A tryptophan on a helix is the most distinctive residue of this site, which also takes in neighbouring strands, acidic loops and the N-terminus. The target is an NrdH-like glutaredoxin (possibly a single domain of it) from an unclassified Caudoviricetes phage. The binder is an antibody Fv, with heavy (HC) and light (LC) chains each numbered sequentially.

Target: MGNTTLLSQPGCGSCVFVKRAFSEKNVPLEVVNIRVDAEAFGWMQERELKSTPVLIYEDGTFTQNTEEMYQYAEANKQ

Starting design: VH: EVQLVESGGGLVQPGGSLRLSCAASGFTFSTAVMHWVRQSPGKGLEWVARINLVIGITRYADSVKGRFTISADTSKNTAYLQMNSLRAEDTAIYYCSRSNNRQNNALDYWGQGTLVTVSS VL: DIQMTQSPILLSASVGDRVTITCRASQDIKIYLAWYQQRTNGSPRLLIYSASRLQSGVPSRFSGSRSGTDFTLTISSLQPEDEADYYCQQTESTPLTFGAGTKVEIK

Co-folded model of the target and the binder:
């Protein structure tokens, strides 16, 4: 299994809350700024995803539903 | 069982190029995070690069940025390190390794290493 | 970049001794620290991840602990096969940095 990754960008308010939820629960998260990383932006374009946050799970599946992101963090808290 | 096998090391002149390969087996490669780490007598262990294969994101040590490129071919379960503009200080044993979030990005498996010597 | 300061550089001990190696991070890295063993002519081997978690297949005489930015690897009773170099590594952020290593010798 790989990383759990959050696609984020400056000015994304919900990204801030998701990052805090993971940090407060000590759930590992690789945060990626799509405005800096062209490959992450391209990954979103290929899937026609237009907004952040995007949470990519360890198995490569993903969600844009922030409630699912909070639930994941709670379920995996350390 | 997880196996990582490096190849492609050798002797090269300064300014030259070399491509290392890391053949992987025993785990799902297409969603892995793969790393290159090098070791030299003068500098010890030095992390070089990583690639997150889900999204293709790469990260590099400053000492190699612009000269080295990490990549992968998921159809061959192989990661690569393209090394250009090689310098004497790049002389090292190069290891590939992997990490995952559940172990907080520790490098849990390492290959046997491949020697790169950069010398006139 | 996060600097990892490892001590001692060289440690000479007898079989059965309790051995302690320390590593200090230049800033807070939480629990994101790993310990590796490297025997002569071998590759690094993960011993401890997340500061204190024992990797599968590693003998229980190895343990890790954290106090703030100070991290400790302990071998409770040194065995002949433990003669090796030991490295800490922070795994919190890139560039992922290693300590300079500790050589453990059997005297």

All structures are computed, and every effect comes from comparing predicted interfaces rather than from measurement.

## Trial 1: HC 102

HC Arg102→Asn, in CDR-H3, makes predicted binding weaker. Arginine lies against target Glu58 and forms a salt bridge with it, whereas the variant cannot be placed reliably on the target. Short, neutral asparagine probably lacks the reach and charge this partner needs.

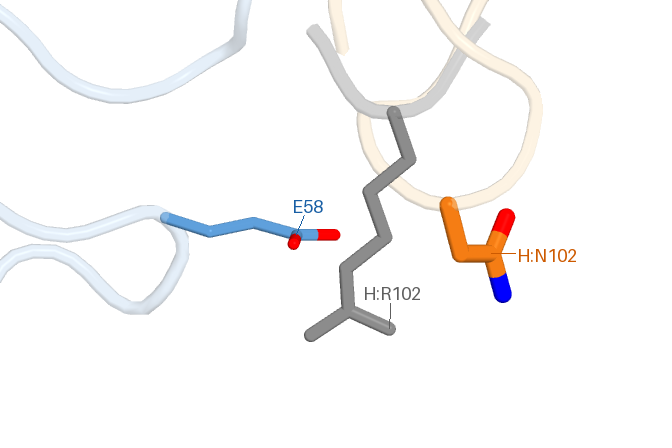
HC Arg102→Asn beside target Glu58, with the old side chain gray, the new one orange and target residues blue. The close-ups each come from a single predicted structure, whose polar contacts are dashed; the text counts only contacts that most of the models share.

## Trial 2: HC 56 and 101

With HC Gly56→Asn in CDR-H2 and HC Asn101→Gln in CDR-H3, predicted binding is stronger, and both are carried forward. Position 56 only grazes target Glu39 either way. Asn101 touches target Asn3 and Pro28 and hydrogen-bonds to Thr4; glutamine gives up Pro28 but adds hydrogen bonds to the Thr4 backbone, Glu58 and Tyr72. Its extra reach plausibly helps, although the mutations are not tested separately here. HC Arg59 meanwhile loses its salt bridge to target Asp37.

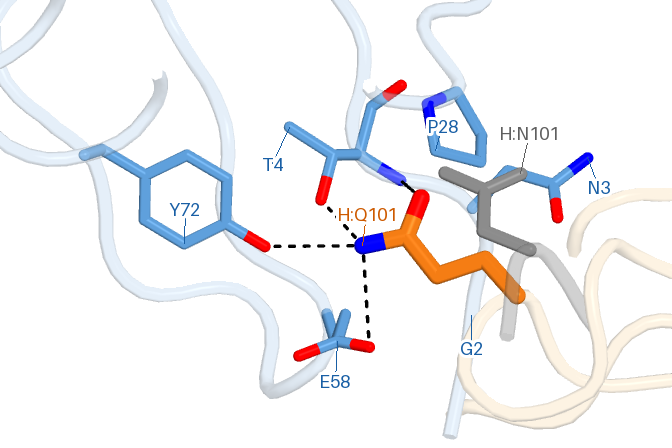
HC Asn101→Gln among target Asn3, Thr4, Pro28, Glu58 and Tyr72.

## Trial 3: HC 31 and 54

Combining HC Thr31→Ser in CDR-H1 with HC Val54→His in CDR-H2 gives much weaker predicted binding. Beforehand, Thr31 makes a backbone hydrogen bond with target Gly2, and Val54 brushes Trp43, Ile56 and nearby residues. Afterwards no dependable complex emerges. Histidine may be too bulky there, but either mutation could be responsible.

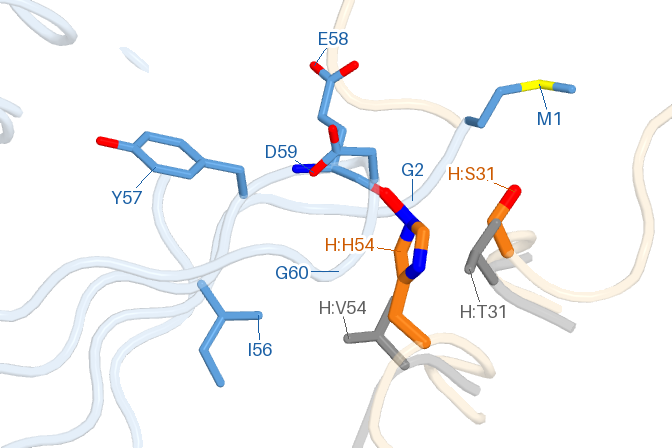
HC Val54→His and Thr31→Ser near target Gly2, Ile56, Glu58 and Gly60.

## Trial 4: HC 99

A variant with HC Ser99→Tyr, in CDR-H3, is predicted to bind more weakly. Serine scarcely reaches target Met1, while tyrosine rests against Asn3 and hydrogen-bonds to it. However, HC Thr31 and Val33 lose target Gly2, and HC Ile55 loses target Thr5. In this setting the ring may cost more through rearrangement than it gains.

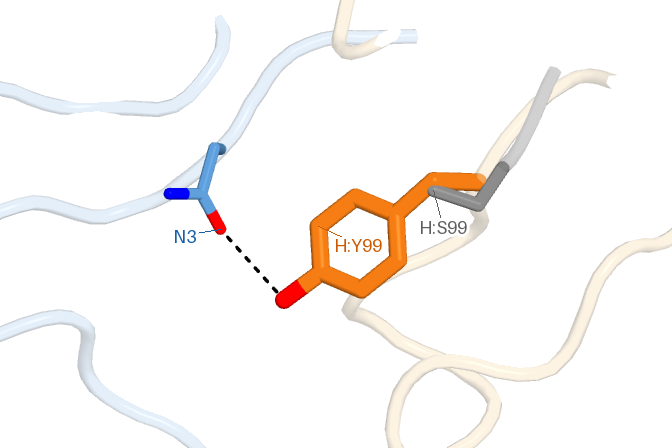
HC Ser99→Tyr next to target Asn3.

## Trial 5: HC 31 and 101

HC Thr31→Ser together with HC Gln101→Asn leaves predicted binding far weaker. Ser31 lacks threonine's backbone hydrogen bond to target Gly2. Asn101 keeps target Asn3 and a hydrogen bond to Thr4, but drops those to the Thr4 backbone, Glu58 and Tyr72. This fits a preference for the longer amide, though Ser31 may share the blame.

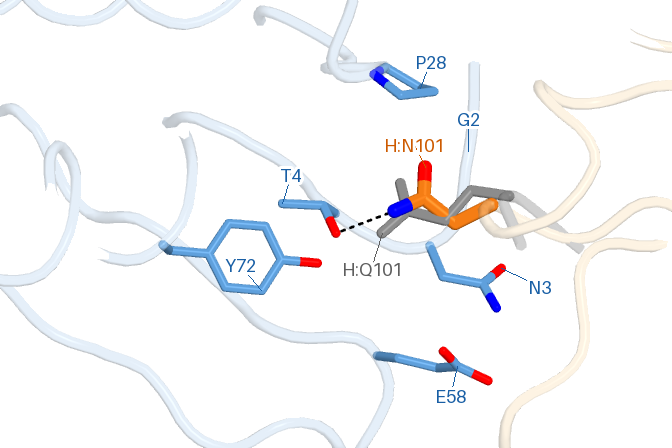
HC Gln101→Asn among target Asn3, Thr4, Glu58 and Tyr72.

## Trial 6: HC 52

Predicted binding is weaker with HC Asn52→His, in CDR-H2. Asparagine hydrogen-bonds to target Thr5 and the Asn3 backbone; histidine merely leans on Glu30. The larger ring apparently cannot reproduce the amide's geometry, and a restored salt bridge from HC Arg59 to target Asp37 does not compensate.

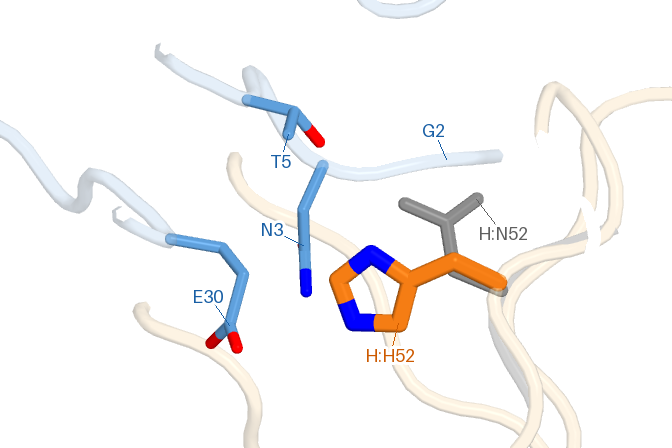
HC Asn52→His near target Asn3, Thr5 and Glu30.

## Trial 7: HC 33, 56 and 102

HC Val33→Ile in CDR-H1, HC Asn56→Asp and HC Arg102→Ser are together predicted to bind far more weakly. No trustworthy pose remains. The mutations enlarge a side chain that sits against target Gly2 and Asn3, put an acid near Glu39 and remove the salt bridge to Glu58. The last echoes trial 1, but all could contribute.

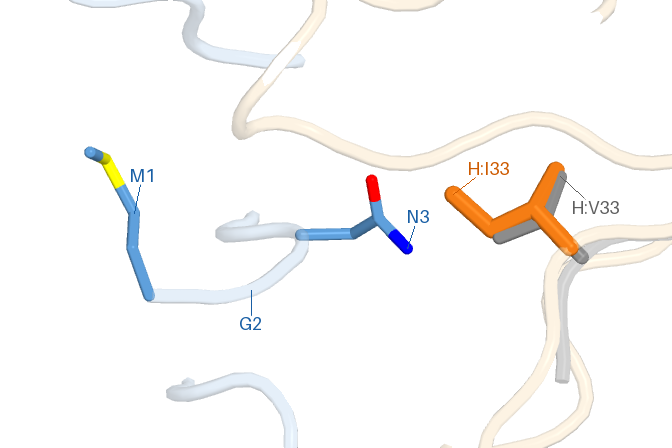
HC Val33→Ile beside target Met1, Gly2 and Asn3.

## Trial 8: HC 53, 57 and 99

HC Leu53→Pro and Ile57→Val in CDR-H2, joined by HC Ser99→Tyr, strengthen predicted binding, giving a new best design so far. Position 53 has no lasting target contact in either form, position 57 moves from target Val32 to Asp37, and Tyr99 settles against Asn3. The pose shifts, with HC Thr31 exchanging target Gly2 for Asn3 and Glu58. Since tyrosine alone was unfavorable, the CDR-H2 mutations may help accommodate it, or may supply the gain themselves.

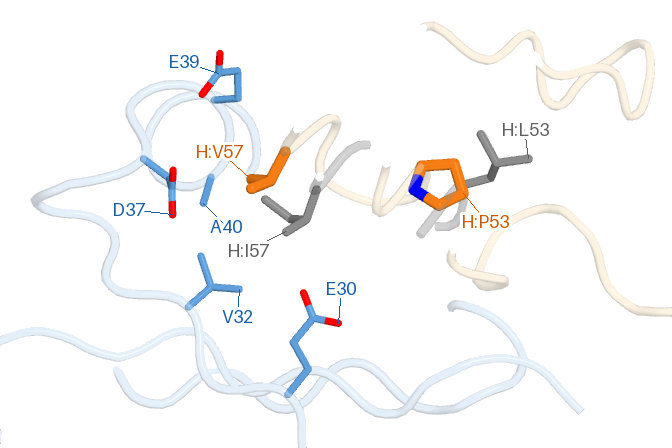
HC Ile57→Val and Leu53→Pro near target Glu30, Val32 and Asp37.

## Trial 9: LC 92

LC Glu92→Asp, in CDR-L3, leaves predicted binding essentially unchanged and is not kept. Neither acid consistently touches the target, so shortening the side chain while preserving its charge presumably matters little.

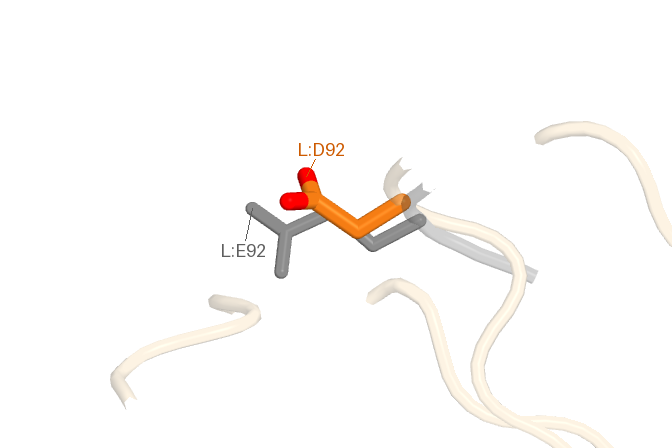
LC Glu92→Asp, with no target residue close enough to draw.

## Trial 10: HC 28 and 98

With HC Thr28→Leu in CDR-H1 and HC Arg98→His in CDR-H3, the design is predicted to bind more weakly. Position 28 stays peripheral, skimming target Glu58 and Asp59 instead of Gly2 and Glu58. His98 turns arginine's faint contact with target Met1 into a hydrogen bond to its backbone. These contacts do not explain the decline.

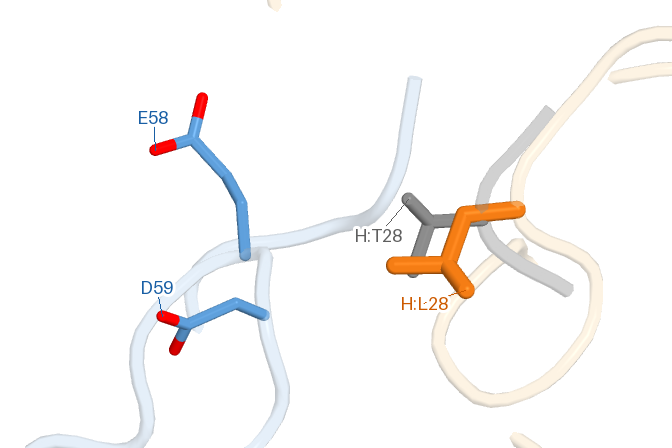
HC Thr28→Leu near target Glu58 and Asp59.

## Trial 11: HC 58

HC Thr58→Lys, in CDR-H2, yields stronger predicted binding and is retained. Neither residue makes a persistent target contact. Elsewhere, HC Thr31 gains target Asp59 but loses its backbone bond to Asn3, and HC Asn52 loses its bond to target Glu30. The contacts offer no clear explanation, though added positive charge may suit this acidic surface.

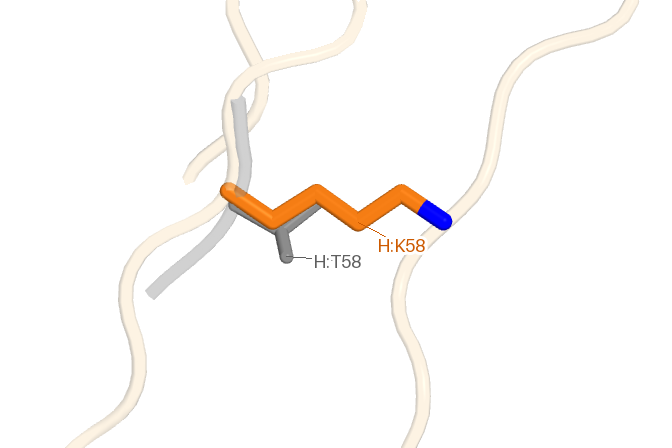
HC Thr58→Lys, with no target residue within drawing range.

## Trial 12: HC 102 and 104

Predicted binding is much weaker after HC Arg102→Thr and HC Asn104→Asp, both in CDR-H3. Arg102 had touched target Met1 and paired with Glu58, while Asn104 lay at the fringe near Pro28. The variant's placement is uncertain. Removing a positive charge while adding a negative one probably suits this site poorly, and again the pose is lost when Arg102 is replaced.

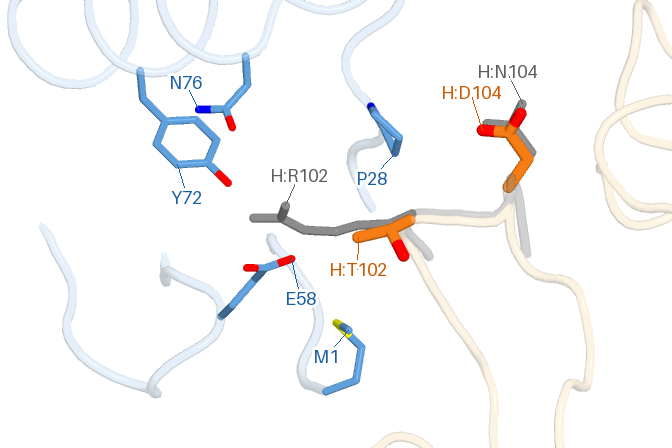
HC Arg102→Thr and Asn104→Asp, overlaid on the earlier pose near target Met1, Pro28 and Glu58.

## Trial 13: HC 99

HC Tyr99→Arg is predicted to bind more weakly. Tyrosine's packing against target Asn3 gives way to a hydrogen bond with it and a salt bridge to Glu30, while HC Thr31 loses target Asp59. Extra polar contacts are evidently no guarantee. The ring may fit this pose better, or arginine may compete with HC Arg50 for target Glu30.

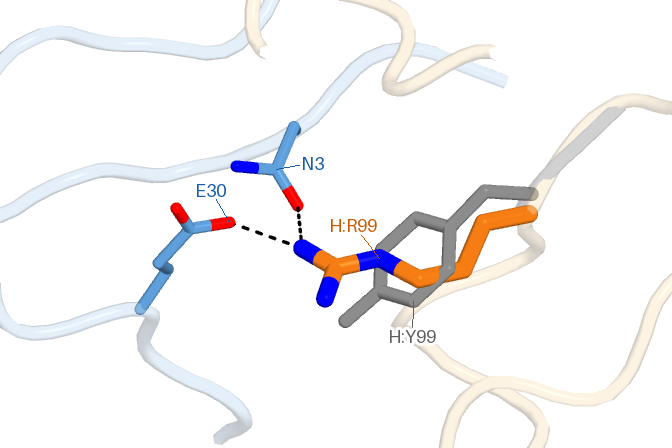
HC Tyr99→Arg beside target Asn3 and Glu30.

## Trial 14: HC 55, 56 and 99

HC Ile55→Glu in CDR-H2, along with HC Asn56→Gly and Tyr99→Val, makes predicted binding far weaker. Ile55 had nestled among target Leu7, Val32 and Trp43, Asn56 bordered Glu39, and Tyr99 covered Asn3. The variant finds no convincing position. Placing a carboxylate in that hydrophobic patch is a likely cause, although it is not isolated.

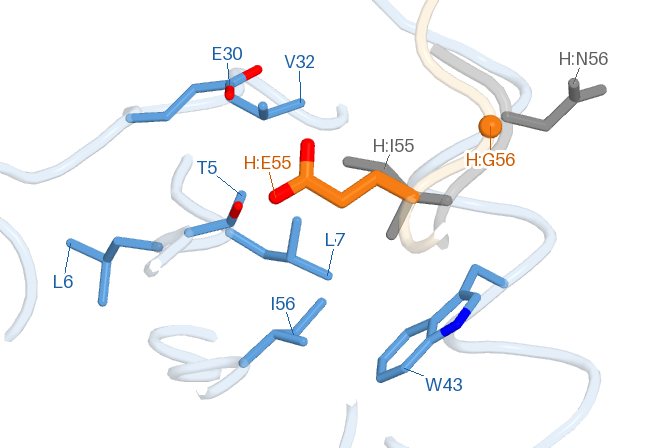
HC Ile55→Glu and Asn56→Gly, overlaid on the earlier pose near target Leu7, Val32 and Trp43.

## Trial 15: HC 31

With HC Thr31→Leu, the design is predicted to bind more tightly, and the mutation is kept. Leucine preserves the contact with target Asp59 but loses threonine's hydrogen bond to the Glu58 backbone. HC Asn52 switches its hydrogen bond from target Thr5 to Glu30, and HC Val33 and Arg102 release target Asn3 and Met1, respectively. A larger nonpolar surface may fit the loop better, but the contacts leave the reason open.

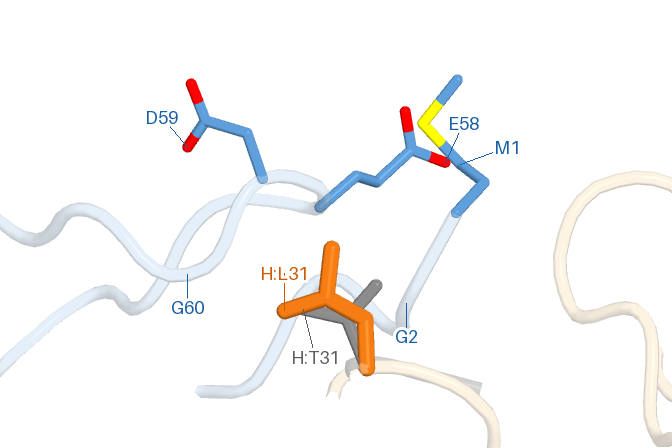
HC Thr31→Leu near target Glu58, Asp59 and Gly60.

## What the target wants

The best design overall comes from trial 15 and carries HC Leu31, Pro53, Asn56, Val57, Lys58, Tyr99 and Gln101. Its modelled interface is confident, and its predicted binding is far stronger than at the start.

Final design: VH: EVQLVESGGGLVQPGGSLRLSCAASGFTFSLAVMHWVRQSPGKGLEWVARINPVINVKRYADSVKGRFTISADTSKNTAYLQMNSLRAEDTAIYYCSRYNQRQNNALDYWGQGTLVTVSS VL: DIQMTQSPILLSASVGDRVTITCRASQDIKIYLAWYQQRTNGSPRLLIYSASRLQSGVPSRFSGSRSGTDFTLTISSLQPEDEADYYCQQTESTPLTFGAGTKVEIK

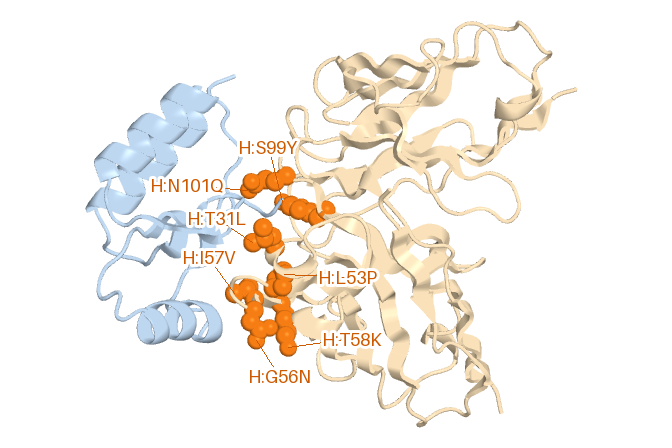
The final complex, with the target pale blue, the binder pale orange and side chains that differ from the start as orange spheres.

The predictions favor a heavy-chain interface that meets the target's acids with arginines: HC Arg102 at Glu58, Arg50 at Glu30 and Arg59 at Asp37, although only Arg102 is probed by mutation. Target Trp43 and Val32 take a hydrophobic side chain at HC 55, with HC Val54 adding a backbone hydrogen bond to the tryptophan. Amides suit HC 52 and 101: a compact asparagine toward target Glu30, and a longer glutamine along Asn3 and Thr4. Leucine is favored at HC 31 against target Asp59, and lysine at HC 58 despite its lack of direct contact. Tyrosine at HC 99 is favored only in designs that also carry Pro53 and Val57.

The predictions argue against replacing HC Arg102 with a short neutral residue, or placing histidine at HC 52 or arginine at HC 99. On the less certain evidence of combined mutations, they also disfavor serine at HC 31, histidine at HC 54 and new acids at HC 55, 56 or 104.